Interviewer: What are the two sequences?

The target, an RNA polymerase alpha subunit C-terminal domain-containing protein from Nitrobacteraceae: MPYVPPVGIPPSIHLLRDIDQLELSVRTYNCLNNEGIRYVGEFAQKGEAELLRTSNFGRKSLNELKEILAQVGLHLGLSVTGWPPPNIELLSLQAGKLLERTDELELSVRSANCLKNDGINYVGELVQKSEAEMLRTPNFGRKALNEIKELLALSGLHLGMDLAQWLAEASFSISE

The starting design, a 63-residue minibinder: SSDYEYLRRRRELRRLRRKARFLKALIAPLKNSKDKEDRRILKRAKRVLKKTEEEIRELERQQ

Predicted complex (target, then binder):
């Protein structure tokens, strides 16, 4: 199944996802939870053989994890420098928000249509627009802009973000 | 099957509780700010926190 990555959203953001956000079978979830695995970045760093040696973790659960990672351009056995980052709980909340679709946001119909018409389909794409860019579009007014800014602030996000810089400041990275 | 529903509710509760903790942490430094943007954020954060806490209580009643 082809994954169409959101524009300018680095794949490593997915390492911050909480396993509660994943579509996992009960068995797989319980295995991860019992091993103290909270985030994608923790199981992504494990190899296949290591996971298969884990109690109650079988080939079916392994394939679930491989498929989840493959869907976002990642794989098992990654090396990640700086894991876990400090403040991972906040970063995980922000990462989850950045990966949300804009049509799931509690916005007025006008604001939602403006985002759709501009091809802004993910929150991670939205935050990379500057306030000035948003005001230059004839469809955006001050009320819609304020609505968006307030909504983003509830997750500690803002317009004008550079997501590559945001990740660099998070102090973790996939190693080569 | 009741394992699926129990797990789904527990996952949703964890998500909502994390959201509520963050909203409380966001609200605290804004409470006394006179900045107009901060006041709008504060008002919205309080409304969303109240709704989030209501959702938490509803899910807790279903356990």

And where do they meet?

Designer: The binder's two helices lie across a mostly helical surface. The target offers hydrophobic residues there, including Val26, Tyr29, Leu90, Leu93 and Leu154, and acidic ones, including Asp18, Asp20, Glu89, Glu106 and Glu150. All structures and binding changes here are computed, not measured in a laboratory.

Interviewer: What does V48D do, in the binder's second helix?

Designer: Predicted binding is greatly reduced. Val48 rests against the target's Leu154, whereas aspartate hardly reaches it, and the binder's Leu23 loses its contact with that leucine too. A charge is probably costly in this greasy spot.

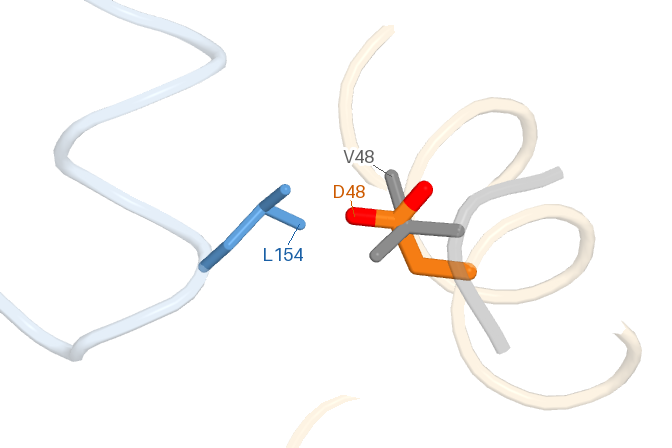
V48D beside the target's Leu154, with the old side chain gray, the new one orange and target residues blue. Throughout, dashed lines are the polar contacts of just the one model drawn; the text counts only contacts that most of the models share.

Interviewer: How about R18T/F22Y, in the first helix?

Designer: That is a predicted loss. Arg18 forms a salt bridge with the target's Asp18, hydrogen-bonds to its Ser92 and lies against its Glu89 and Leu93; threonine gives all that up. Tyr22 keeps phenylalanine's contacts with the target's Leu90, Leu93, Leu154 and Ser155, adding a hydrogen bond to the Gly156 backbone. I suspect the threonine, but this variant cannot separate the two.

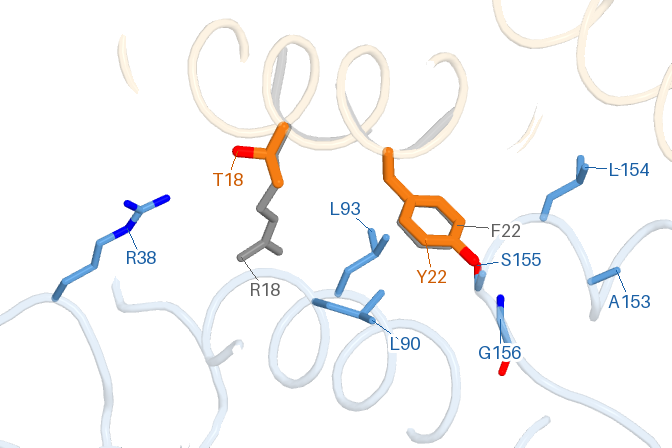
R18T/F22Y with the target's Arg38, Leu90, Leu93 and Ala153 through Gly156.

Interviewer: And R14Q?

Designer: Computed binding goes down. Arg14 pairs with the target's Asp20, while neutral glutamine only grazes it, and the binder's Arg18 loses its hydrogen bond to Ser92. The salt bridge seems worth having, even though it puts Arg14 near the target's positively charged Arg38.

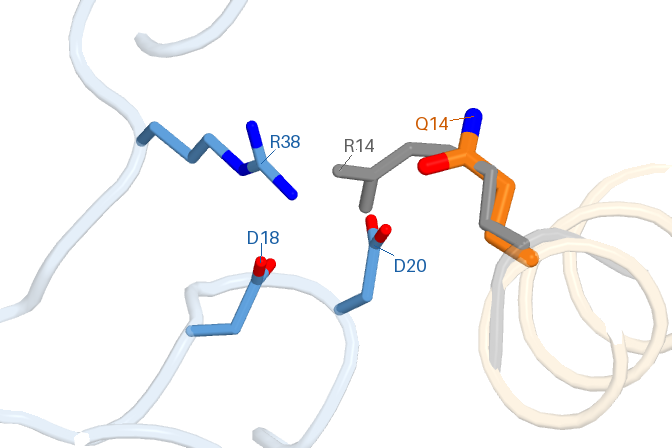
R14Q with the target's Asp18, Asp20 and Arg38.

Interviewer: What happens with L26Y?

Designer: It is predicted to be very harmful. Leu26 sits against the target's Leu154, and with tyrosine the binder cannot be placed reliably. The ring may be too bulky, but there are no dependable contacts to show that.

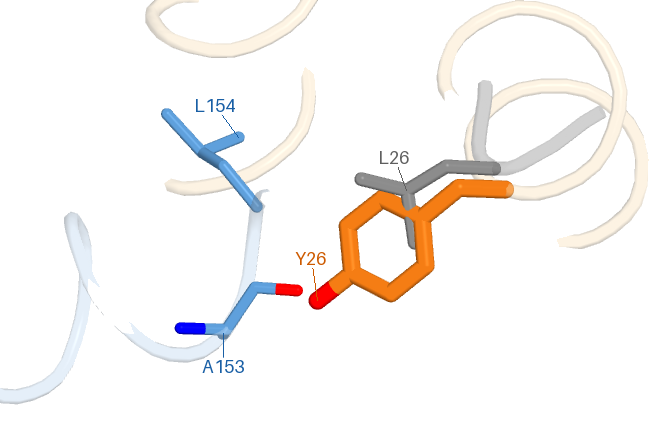
L26Y with the target's Ala153 and Leu154.

Interviewer: And I41V, in the second helix?

Designer: Predicted binding is essentially unchanged. Valine touches the target's Glu150 and Ala153 just as isoleucine does, so the extra carbon appears dispensable. The working design is still the starting sequence.

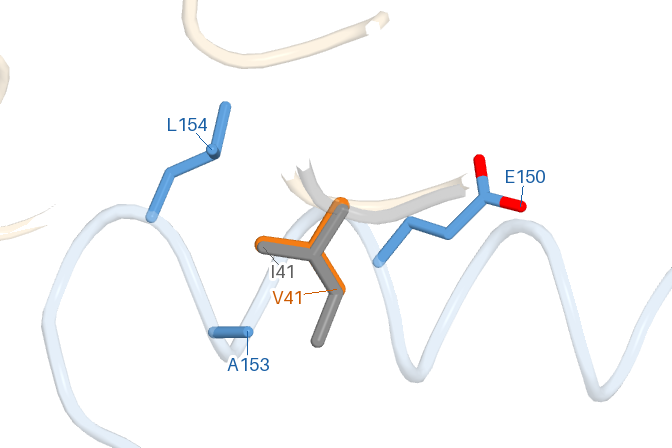
I41V with the target's Glu150, Ala153 and Leu154.

Interviewer: What about R14H/L26Q?

Designer: The pair brings a large predicted loss. His14 hydrogen-bonds to the target's Asp20 in place of the salt bridge. Gln26 trades hydrophobic contact with the target's Leu154 for a hydrogen bond to its Ala153 backbone. Either change could be responsible, and the new bonds evidently do not compensate.

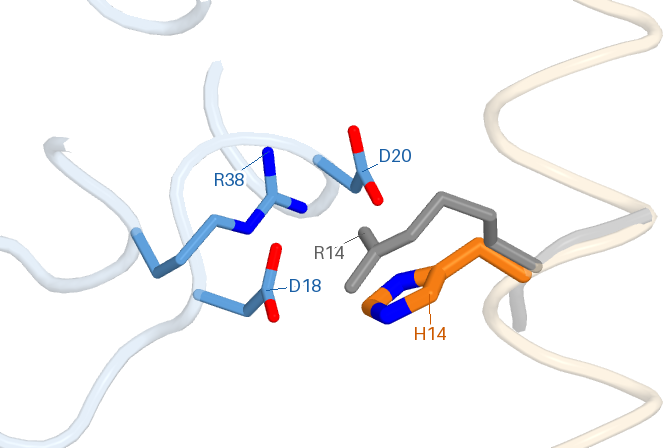
R14H with the target's Asp18, Asp20 and Arg38.

Interviewer: How does L23G/A45F fare?

Designer: Computed binding falls sharply, and no reliable arrangement of the complex emerges. In the working design, Leu23 leans on the target's Leu154 and Ala45 just brushes it. Glycine removes a side chain and tends to loosen helices, while phenylalanine adds bulk, so either might upset the fit.

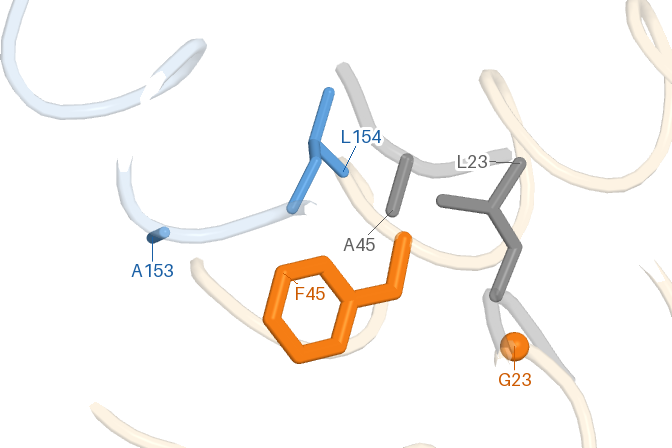
L23G/A45F with the target's Ala153 and Leu154.

Interviewer: What does R44Y do?

Designer: It is expected to reduce affinity. Tyrosine keeps arginine's contact with the target's Glu150 and Leu154 and also reaches Leu151. However, it loses the salt bridge to Glu150 and a hydrogen bond to the target's Glu106 backbone, which apparently matter more than the added packing.

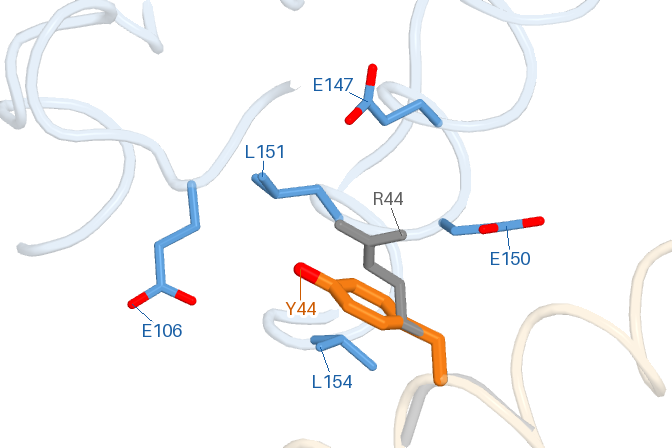
R44Y with the target's Glu106, Glu147, Glu150, Leu151 and Leu154.

Interviewer: Back in the first helix, what about R11G?

Designer: It is predicted to be harmless, though no help. Arg11 lies along the target's Asp20 and Tyr29, and glycine retains only a faint touch on Asp20. Arginine seems to contribute little here, and it stays only because nothing is gained.

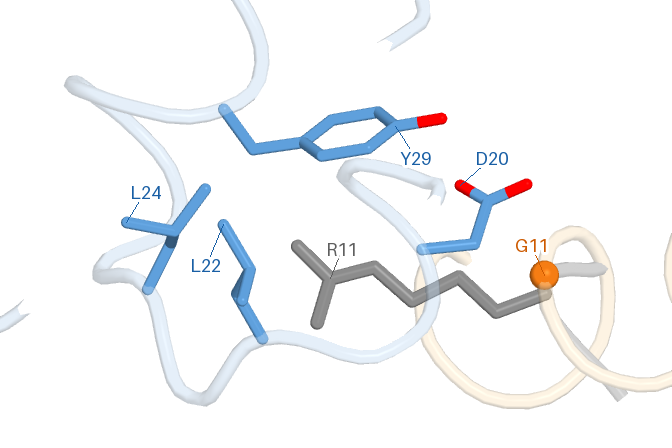
R11G with the target's Asp20, Leu22, Leu24 and Tyr29.

Interviewer: And R11K?

Designer: Predicted binding is improved, and Lys11 enters the working design. It meets the same target residues as arginine, Asp20 and Tyr29, so the contacts do not explain the gain. Its slimmer charged tip may simply fit more comfortably.

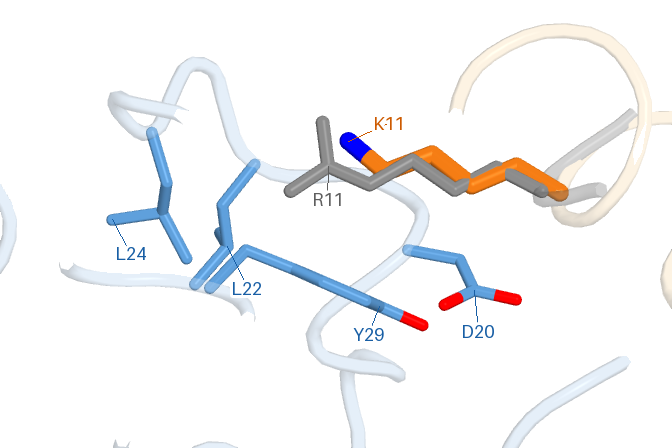
R11K with the target's Asp20, Leu22, Leu24 and Tyr29.

Interviewer: What does A28E do on that background?

Designer: Computed binding stays about level. Neither residue makes a lasting contact with the target from this first-helix position. The binder's Lys51 loses its salt bridge to the target's Glu106, suggesting that this pair is not essential. Ala28 stays.

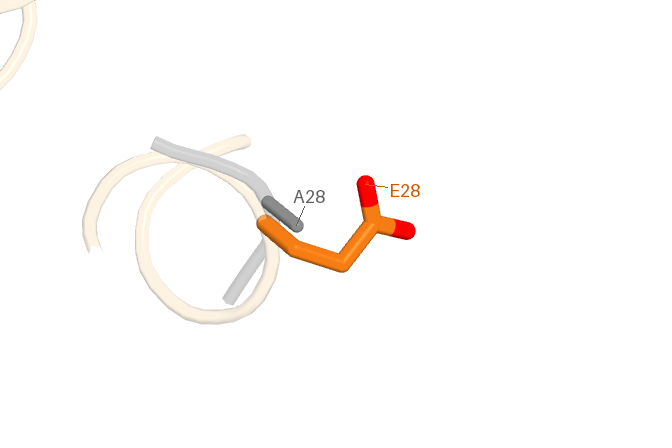
A28E, with no target residue near enough to draw.

Interviewer: And A45Y, in the second helix?

Designer: The predicted loss is large. Alanine only skims the target's Leu154, and tyrosine leaves the binder without a dependable placement. As with the variant containing Phe45, there may be no room for a ring, and this time the change stands alone.

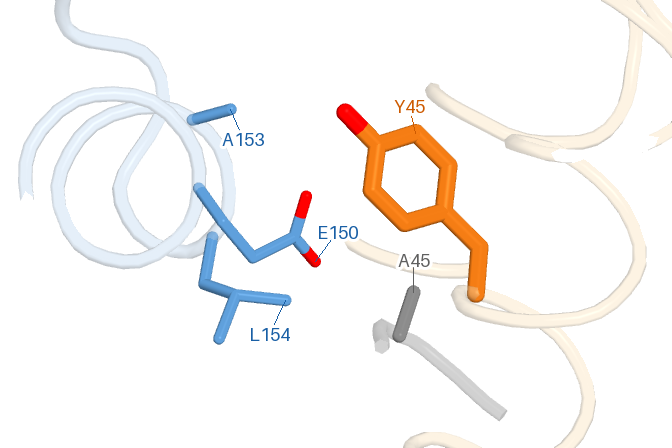
A45Y with the target's Glu150, Ala153 and Leu154.

Interviewer: What about R15L/K19H?

Designer: Together they are expected to enhance affinity, and both join Lys11 in the working design. Neither Arg15 nor Lys19 engages the target consistently. Now Leu15 lies against the target's Asp20 and Gln21, and His19 hydrogen-bonds to its Leu154 backbone. Two idle first-helix positions thus enter the interface, which plausibly explains the gain, though their shares are unknown.

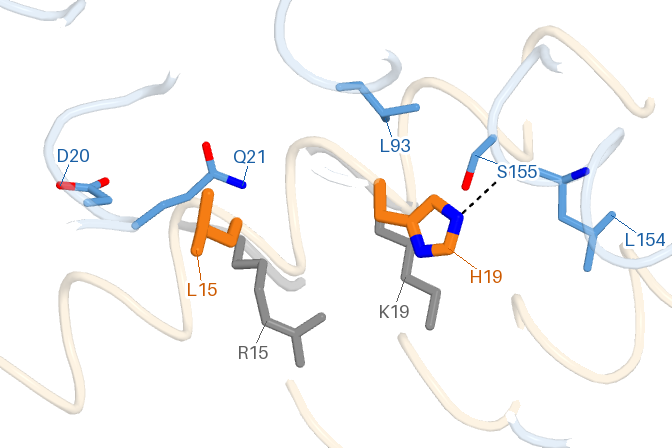
R15L/K19H with the target's Asp20, Gln21, Leu93, Leu154 and Ser155.

Interviewer: How does Y4D/L26Y turn out?

Designer: Predicted binding is much reduced. Asp4 largely gives up tyrosine's contact with the target's Val26, and Tyr26 meets the target's Ala153 instead of Leu154. L26Y alone is already very harmful in the earlier prediction, so this says little about Asp4.

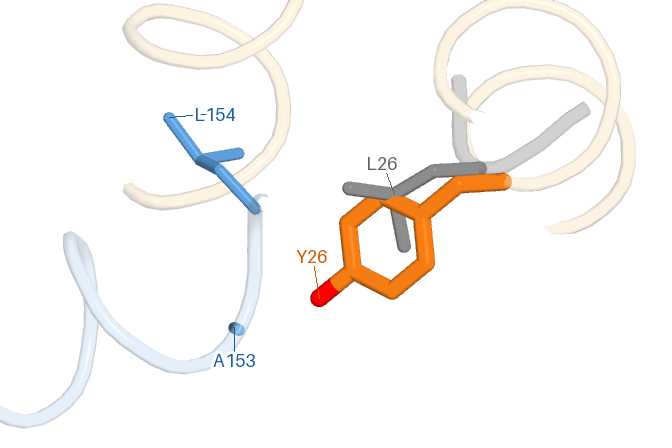
L26Y with the target's Ala153 and Leu154.

Interviewer: And S2T, near the binder's N-terminus?

Designer: There is no real predicted gain or loss. Neither serine nor threonine holds a contact with the target, and Ser2 stays.

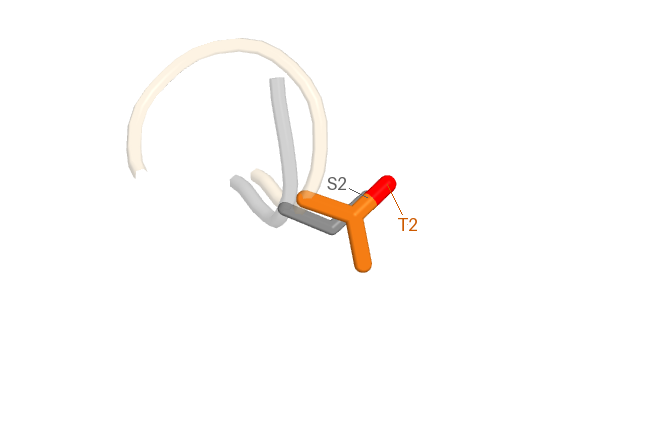
S2T, with no target residue close enough to show.

Interviewer: What does R18M do?

Designer: Computed binding goes down. Methionine is long but uncharged, so it loses the salt bridge to the target's Asp18 and the hydrogen bond to Ser92, and only brushes Asp18 and Glu89. The binder's Leu15 also slips off the target's Gln21, and His19 loses its backbone hydrogen bond. Together with the Thr18 variant, this suggests that arginine's charged tip anchors this stretch.

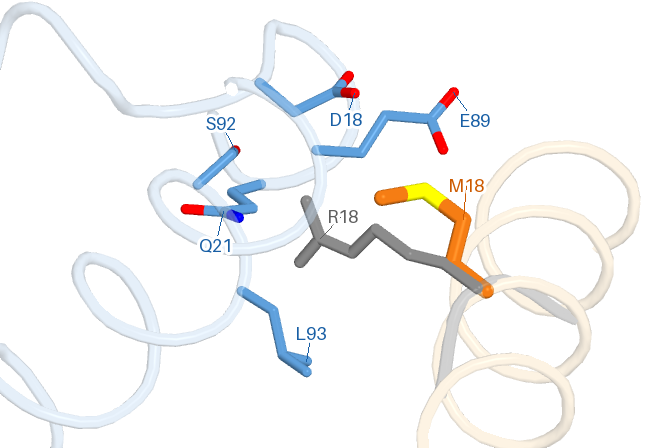
R18M with the target's Asp18, Gln21, Glu89, Ser92 and Leu93.

Interviewer: And I41Y?

Designer: It is expected to reduce affinity severely. Tyrosine stays on the target's Ala153 and hydrogen-bonds to its backbone, but leaves Glu150. The binder's Glu37 loses its salt bridge to the target's Lys149, and Arg40 no longer rests against the target's Asn146 and Glu150. Since valine is tolerated, the ring probably pushes this part of the helix out of place.

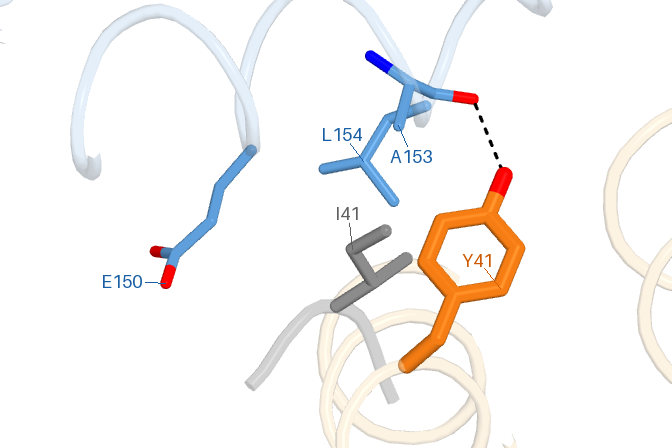
I41Y with the target's Glu150, Ala153 and Leu154.

Interviewer: Which design comes out best overall?

Designer: The one carrying R11K/R15L/K19H, with improved predicted binding over the start and a confidently modelled interface. In that model, Lys11 also hydrogen-bonds to the backbone of the target's Leu22.

Its sequence is: SSDYEYLRRRKELRLLRRHARFLKALIAPLKNSKDKEDRRILKRAKRVLKKTEEEIRELERQQ

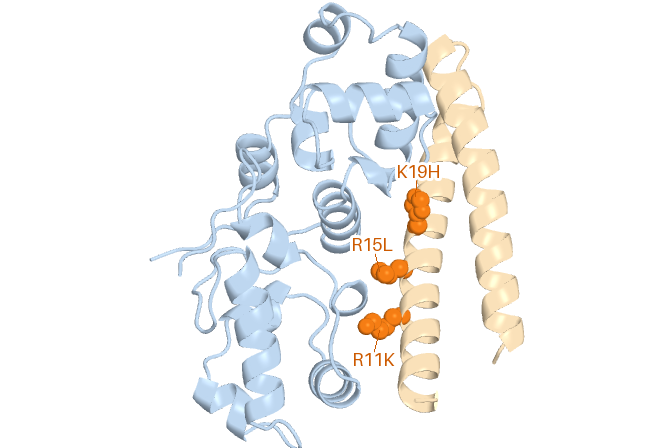
The whole final complex, with the target pale blue, the binder pale orange and side chains that differ from the start as orange spheres.

Interviewer: So what does this target want from a binder?

Designer: The predictions favor a close hydrophobic fit around the target's Leu154, supplied by the binder's Phe22, Leu23, Leu26 and Val48. Nearby, binder position 41 suits isoleucine or valine, and position 45 does better with alanine than with a ring. They also favor arginines at binder positions 14, 18 and 44, paired with the target's Asp20, Asp18 and Glu150 respectively. Lysine is preferred at binder position 11, and Leu15 with His19 extends the interface as a pair.

The things to avoid are tyrosine at binder positions 26, 41 or 45, a negative charge at 48, and neutral replacements for those three arginines. In these models, a new hydrogen bond does not make up for losing a salt bridge or the packing around the target's Leu154.